# Recognition of ribosome-binding factor A by a helical minibinder

The target was ribosome-binding factor A from Chloroflexus aurantiacus, a member of a bacterial family that helps the small ribosomal subunit mature.

Target sequence: MAKHRLQQVADTMQRVLGDVIQKELKDPRVGFATVTGVEVSADLQHAKVRISVMGSPEEREAAMAALQRARGFLRKRVAEEMSYMRFVPELHLIQDTSLDYTMHMDEVFRAIQHERLVNPPKLDDEQ

Starting sequence of the 66-residue binder: SPRAERYREMYRLIYLHFRALFLRQKKPKESQIRKLEEMLEEALRSGGKEEPRELFRKMARYFNNN

In silico complex, binder last:
């Protein structure tokens, strides 16, 4: 199977899992969780699902625990939405912590945005 | 009102969260950031009537489909 098809499967899984997490999980501890990437093994047996959670460290931990408890439901929903596949990868939910580094940089962006509100640049005329 | 101010702060935090996610991608597009800005401005114009959870869901769906 070509790598292009594996990427298409991963992209579809990301869309499906994202929608299910946002619309169908009822556990309030899931909070503000987003699928940020999916990687599918070449044999289609395993999928790494990267999840970023907005919140305190305690809230992020609780969200990941809630998502781990829901893993079977998530896999079932992927199977239902991707029924054209003969098998469904096992889901490995992994916290995406790289955004914590990016959120530190957001303190810098907040300072820049405050400056934009006081002294706004011309965004469409950037040369 | 205090609730509306808290909601507007949440709208901005949600926007910054997804902005950071798009900018982390290999080839971020200006149109993606503009779309997030449109959703933020719409939420701000609601005067605190849009639930932050709903804004989050909209931006998350956009991120996962683009």
């Amino acid at each position: 199977m070509a790598k292009h098809r594996l990427q298409q499967v991963a992209d579809t899984m990301q869309r499906v899992l994202g929608d299910v997490i946002q619309k169908e999980l009822k556990d309030p501890r899931v909070g503000f969780a987003t699928v940020t990437g999916v990687e599918v093994s070449a044999d289609l047996q395993h999928a790494k699902v990267r999840i970023s959670v907005m919140g305190s460290p305690e809230e992020r931990e609780a969200a990941m625990a809630a998502l781990q408890r829901a893993r079977g439901f998530l896999r079932k929903r992927v199977a239902e939405e991707m029924s054209y596949m003969r098998f469904v990868p096992e889901l490995h939910l992994i916290q995406d912590t790289s955004l914590d580094y990016t959120m530190h940089m957001d303190e810098v962006f907040r300072a820049i945005q405050h400056e934009r509100l006081v002294n706004p640049p011309k965004l469409d005329d950037e040369q | 009102s205090p609730r509306a101010e808290r909601y507007r702060e949440m709208y901005r935090l949600i926007y910054l969260h997804f902005r950071a996610l798009f900018l982390r991608q290999k080839k971020p597009k200006e149109s993606q950031i503009r779309k997030l800005e449109e959703m933020l401005e719409e939420a701000l114009r609601s005067g605190g009537k849009e639930e932050p959870r709903e804004l989050f869901r909209k931006m998350a769906r956009y991120f996962n489909n683009n």

The site on the target combined a strand surface (A33 to T36, S52), nearby hydrophobic side chains (F32, M54, L99) and a polar helix face (Q14, R15, D19, Q22, K23). The binder met it with helices 1 and 3.

All structures and binding outcomes described here were predicted by a model, and none was measured. Each variant was made from the current lead and compared with it.

## 1. F18G

Binder F18, in helix 1, rested against target T34. With glycine there, the model judged binding less likely. Position 18 lost its contact and the binder shifted, suggesting that a side chain here helped seat the helix.

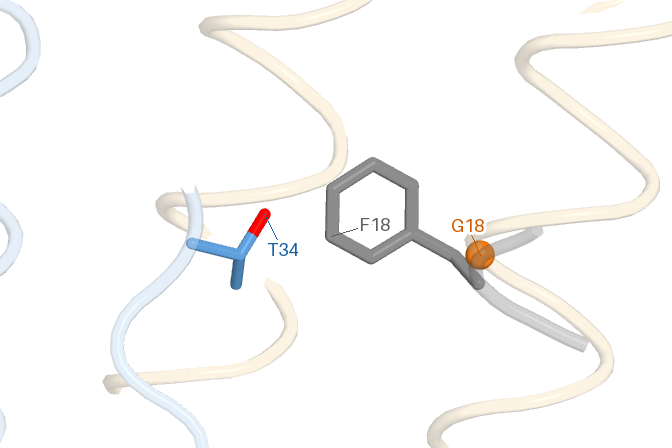
F18G beside target T34, with the old side chain gray, the new residue orange and the target blue. Each close-up shows one of several predicted models, with close polar atoms joined by dashes; the discussion ignores those that don't recur across predictions.

## 2. F18Q+L21M+R61Y

Binder F18 touched target T34, L21 touched target T36 and L99, and R61 formed a salt bridge with target D19. This variant was far less likely to bind, by the model. M21 kept the leucine's contacts, but Q18 only grazed target T34 and Y61 met target D19 without a complementary charge. Either loss may have mattered.

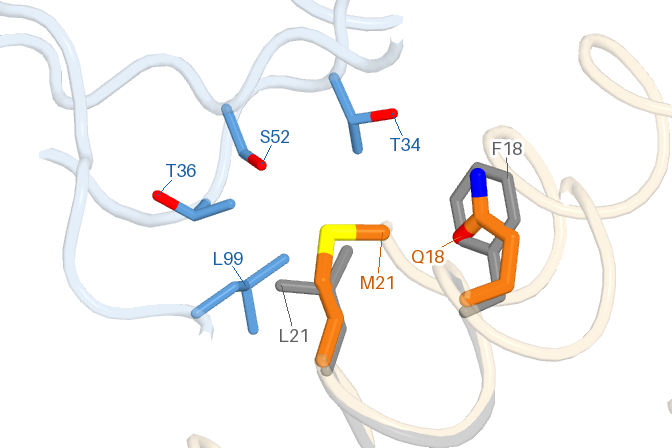
L21M and F18Q with target T34, T36, S52 and L99.

## 3. N65H

Near the end of helix 3, binder N65 lay against target R15. Histidine raised the predicted likelihood of binding, and this variant became the current lead. H65 retained that contact while also packing against and hydrogen-bonding to target D19, probably securing the helix end.

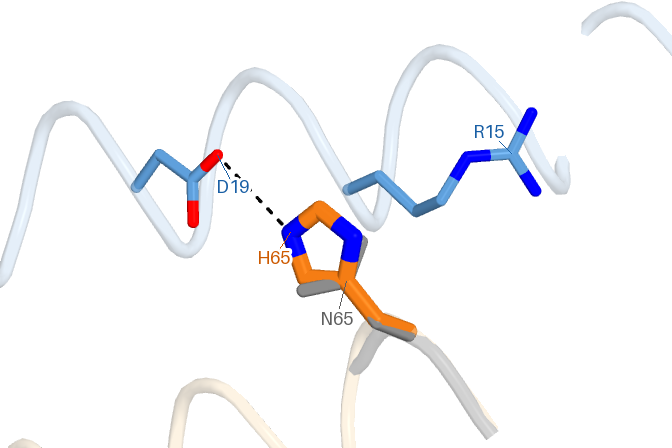
N65H with target R15 and D19.

## 4. F63I

Binder F63, in helix 3, covered target T36. The model rated the isoleucine variant much less likely to bind. I63 made no lasting contact, and the binder moved, losing the hydrogen bond from its H17 to target S52. The shorter, branched side chain apparently could not reach the strand.

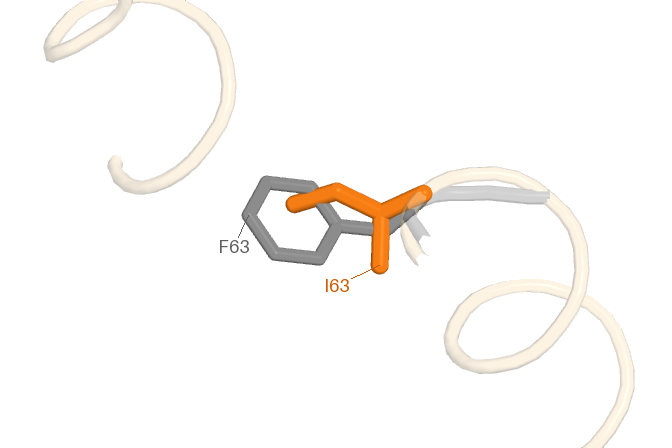
F63I, with no target residue near enough to draw.

## 5. Y7N+H17F+H65N

Binder Y7 had no stable partner, H17 hydrogen-bonded to target S52 and Y101, and H65 to target D19. Predicted binding was about as likely as before, and the lead stood. F17 spread over target T34, S52, V53, M54 and L99, while N65 scarcely reached the target. Added packing may have offset the lost hydrogen bonds.

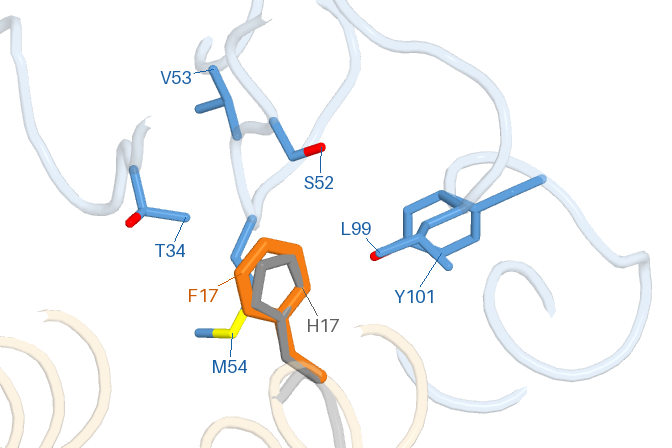
H17F with target T34, S52, V53, M54, L99 and Y101.

## 6. F56R

In helix 3, binder F56 sat among target Q22, F32, A33, T34 and M54. Arginine made binding far less likely in the model. R56 hydrogen-bonded to the backbone of target G31 but packed only against that residue and target F32. A flexible, charged chain seemed a poor replacement for a ring.

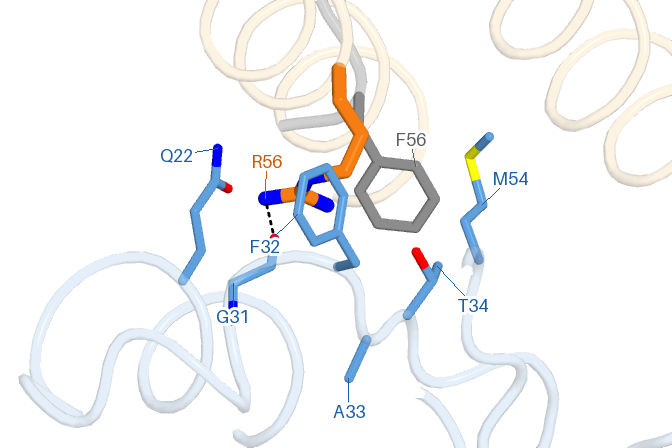
F56R with target Q22, G31 to T34, and M54.

## 7. R3Y+F56V

Binder R3 touched target E115, outside the main site, while F56 occupied the patch around target F32. The modelled chance of binding fell sharply. Y3 met target P121, and V56 kept only target F32. Valine was probably too small, although its effect was not isolated.

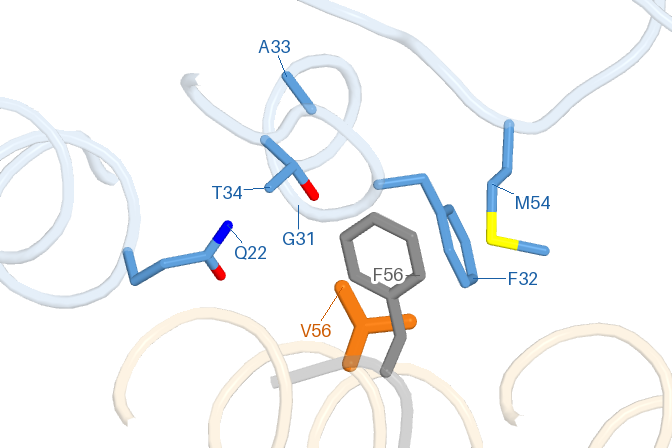
F56V with target Q22, G31 to T34, and M54.

## 8. E9R+F56A+R57T

Binder E9 grazed target V108, F56 filled its patch, and R57 hydrogen-bonded to the backbone of target Q22. By the model, the combination was far less likely to bind. R9 found no partner, T57 bonded to target Q22, and A56 touched only target F32. Removal of the ring was again a plausible cause.

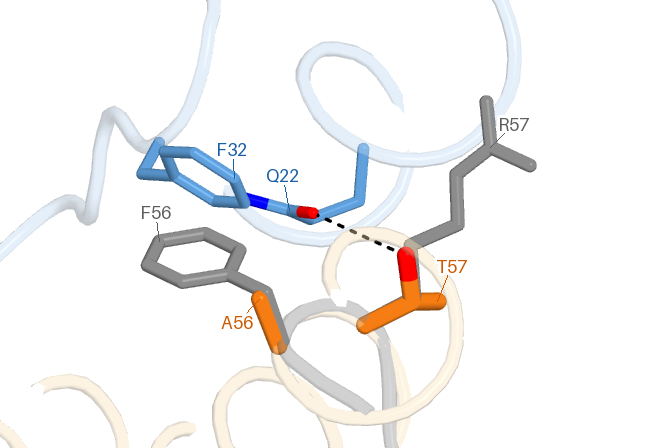
F56A and R57T with target Q22 and F32.

## 9. E9D

Binder E9, in helix 1, made only glancing contact with target V108. Shortening it left the predicted likelihood of binding essentially unchanged, and the substitution was not kept. D9 formed a salt bridge with target R116 in a shifted pose, but this peripheral pairing seemed to add little.

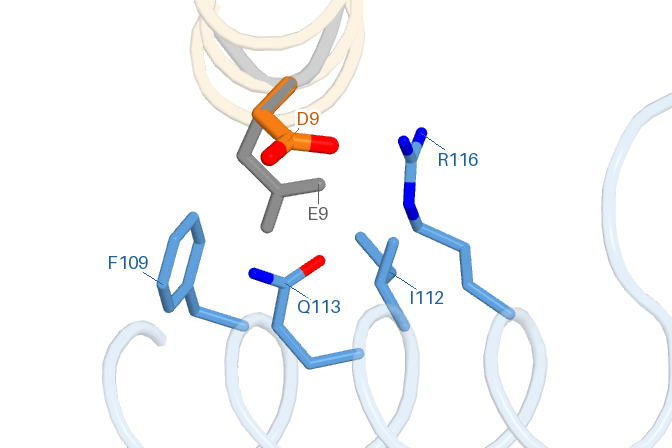
E9D with target F109, I112, Q113 and R116.

## 10. R3N+F63G

Binder R3 lay against target E115, and F63 against target T36. Binding became much less likely, according to the model. Neither new residue held a contact, and binder F18 and F56 both left target T34. As with F63I, the result suggested that F63 supported the placement of both helices.

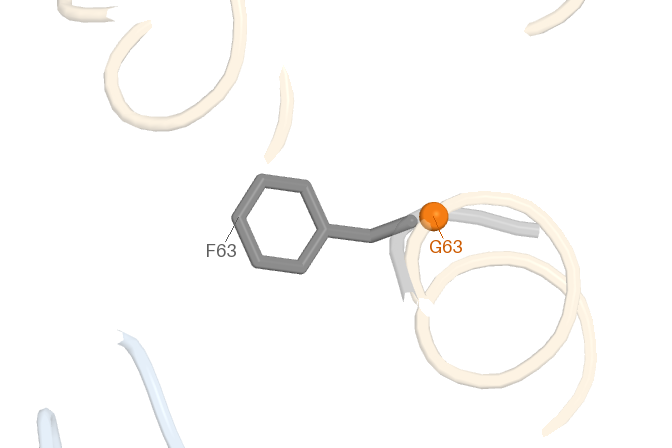
F63G, with no target residue close enough to show.

## 11. E9I+F18Y+R24A

Binder E9 brushed target V108 and F18 touched target T34, while R24 formed a salt bridge with target D96 and a hydrogen bond with target S98. The model found this variant far less likely to bind. I9 grazed target Q113 and Y18 hydrogen-bonded to target T34, but A24 made no stable contact. Losing the arginine's polar anchor may have outweighed the new bond.

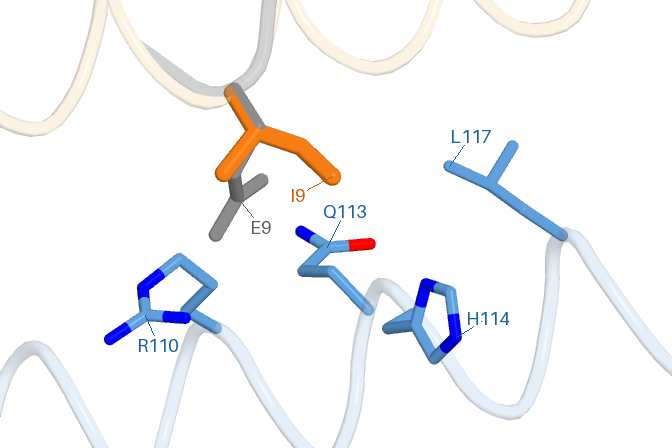
E9I with target R110, Q113, H114 and L117.

## 12. F56H+R61L

Binder F56 filled the patch beside target F32, whereas R61 by now hardly reached target D19. Together, the substitutions made binding more likely in the model and gave the new current lead. H56 packed against target F32 and A33 and hydrogen-bonded to target T34 and the F32 backbone. L61 lay across target D19, Q22 and K23. A polar ring plausibly suited the strand edge, and leucine the carbon stems of those polar side chains, but neither was tested alone.

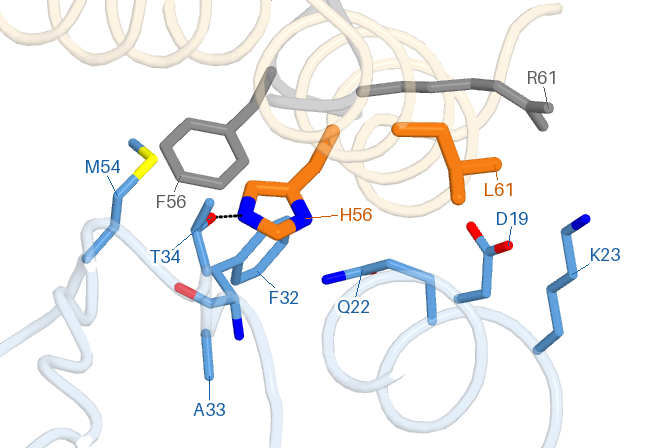
F56H and R61L with target D19, Q22, K23, F32 to T34, and M54.

## 13. L13R

Binder L13, in helix 1, contacted target M105 and V108. The arginine variant was about equally likely to bind, by the model, and was set aside. R13 only skimmed target M54 as the pose changed, so the leucine's contacts appeared dispensable.

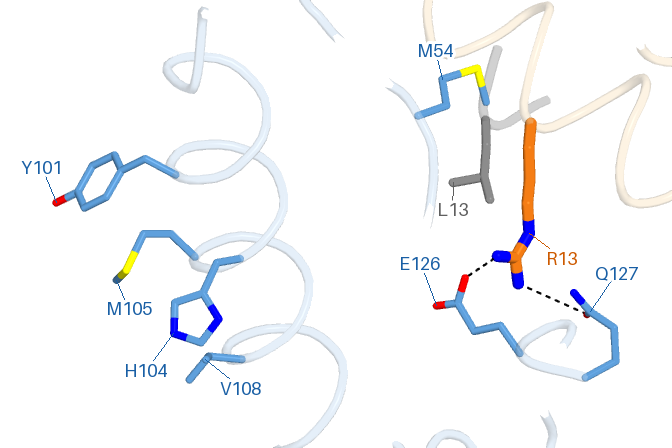
L13R with target residues including M54, M105 and V108.

## 14. F18N+R57N

Binder F18 rested on target T34, and R57 lightly touched target Q22. The predicted chance of binding declined. N57 packed against target Q22, but N18 lost contact, and binder H56 exchanged its bond to target T34 for one to the target A33 backbone. Asparagine may have been too short and polar for position 18.

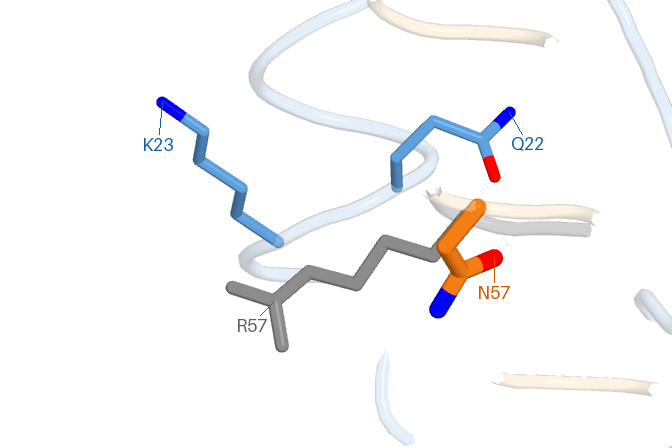
R57N with target Q22 and K23.

## 15. L13R+F18M+Q25R

Binder L13 touched target M105 and V108, F18 touched target T34, and the loop residue Q25 had no regular partner. The model rated this variant more likely to bind, making it the current lead. R13 packed against target M54, M18 retained target T34, and R25 stayed free. In the shifted pose, binder I14 gained target F32, and L21 gained target T34 and S52. Since L13R alone had been neutral, the gain probably involved the other substitutions, perhaps with flexible methionine letting helix 1 settle.

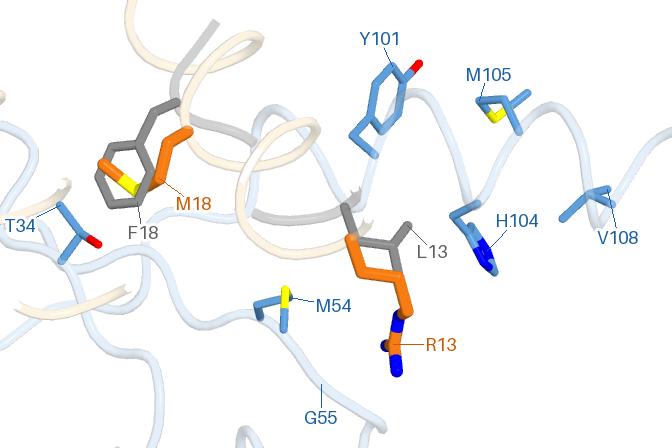
L13R and F18M with target residues including T34, M54, M105 and V108.

## 16. A60L+N64F

Binder A60 nestled against target Q22 and T34, and N64 hydrogen-bonded to target Q14. Enlarging both made predicted binding far less likely. L60 scarcely met the alanine's partners, F64 lay on target R15, and binder H17 lost its bond to target S52. The added bulk may have pushed the binder out of place.

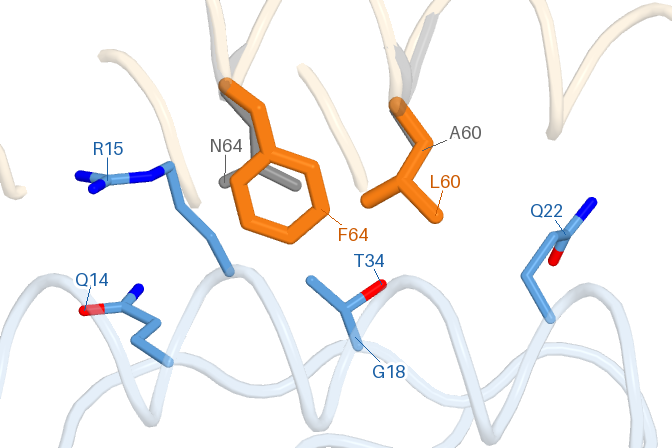
N64F and A60L with target Q14, R15, G18, Q22 and T34.

## 17. H17V+H56Q

Binder H17 hydrogen-bonded to target S52, and H56 to target T34 while packing against target F32 and A33. This pair was less likely to bind, by the model. V17 kept contact with target M54 and L99 but lost the hydrogen bond. Q56 bonded to target T34 and the A33 backbone, yet packed only against target F32. Both histidines seemed to combine packing and polarity better than their replacements.

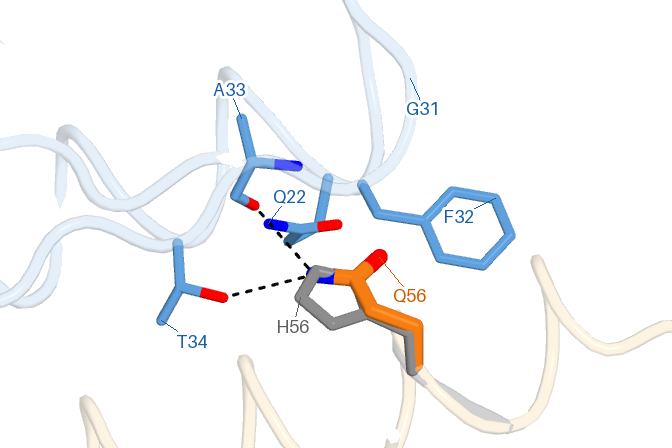
H56Q with target Q22 and G31 to T34.

## 18. H56S+R57G+L61N

Binder H56 engaged target F32 to T34, R57 touched target Q22, and L61 spanned target D19, Q22 and K23. The modelled likelihood of binding dropped steeply. S56 retained only target F32, G57 grazed target Q22, and N61 hydrogen-bonded to target D19. Reduced packing was a likely cause, and glycine may also have loosened helix 3.

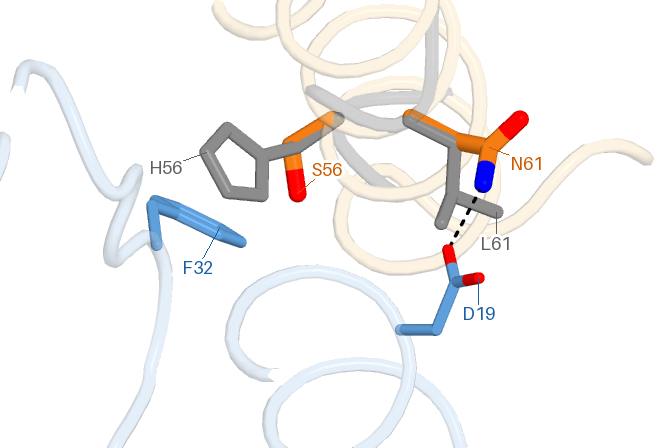
H56S and L61N with target D19 and F32.

## 19. R13Y+R57S+N64L

Binder R13 touched target M54, R57 touched target Q22, and N64 hydrogen-bonded to target Q14. In the model, the variant was less likely to bind. Y13 added target F109, S57 bonded to target Q22, and L64 packed against target Q14, R15, G18 and D19. These gains did not explain the decline, which might have reflected the lost bond to target Q14 or the departure of binder A60 from target T34.

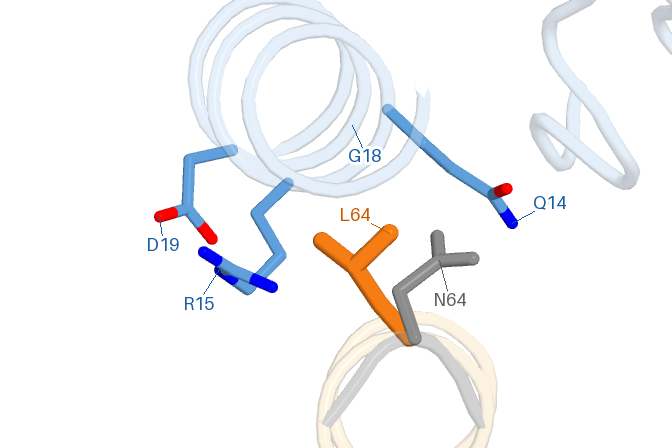
N64L with target Q14, R15, G18 and D19.

## What the target favored

The best design was variant 15, which carried L13R+F18M+Q25R+F56H+R61L+N65H relative to the start. By the model it was far more likely to bind than the starting design, and its interface was predicted with confidence.

Final sequence: SPRAERYREMYRRIYLHMRALFLRRKKPKESQIRKLEEMLEEALRSGGKEEPRELHRKMALYFNHN

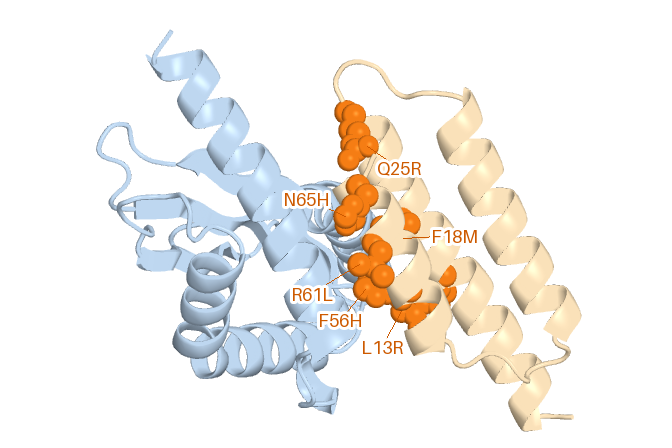
The final complex, with the target pale blue, the binder pale orange and side chains that differ from the start as orange spheres.

On binder helix 3, the predictions favored a ring at position 56 beside target F32, with histidine also bonding to target T34, and phenylalanine at 63 over target T36. Facing the target's polar helix, they favored a small residue at 60, leucine at 61, and hydrogen-bonding side chains at 64 and 65 for target Q14 and D19.

On helix 1, the preferred pattern placed nonpolar residues at 10, 14, 18 and 21 against target F32, M54, T34, T36 and L99. Binder H17 supplied a hydrogen bond to target S52, and R24 a salt bridge to target D96. Several of these preferences rested on combined substitutions, and positions 10 and 14 were never varied.

The predictions argued most clearly against removing the rings at 56 and 63 or the side chain at 18, and more tentatively against bulk at 60 and 64 or loss of R24. Changing peripheral contacts at 9 or 13 alone made little difference.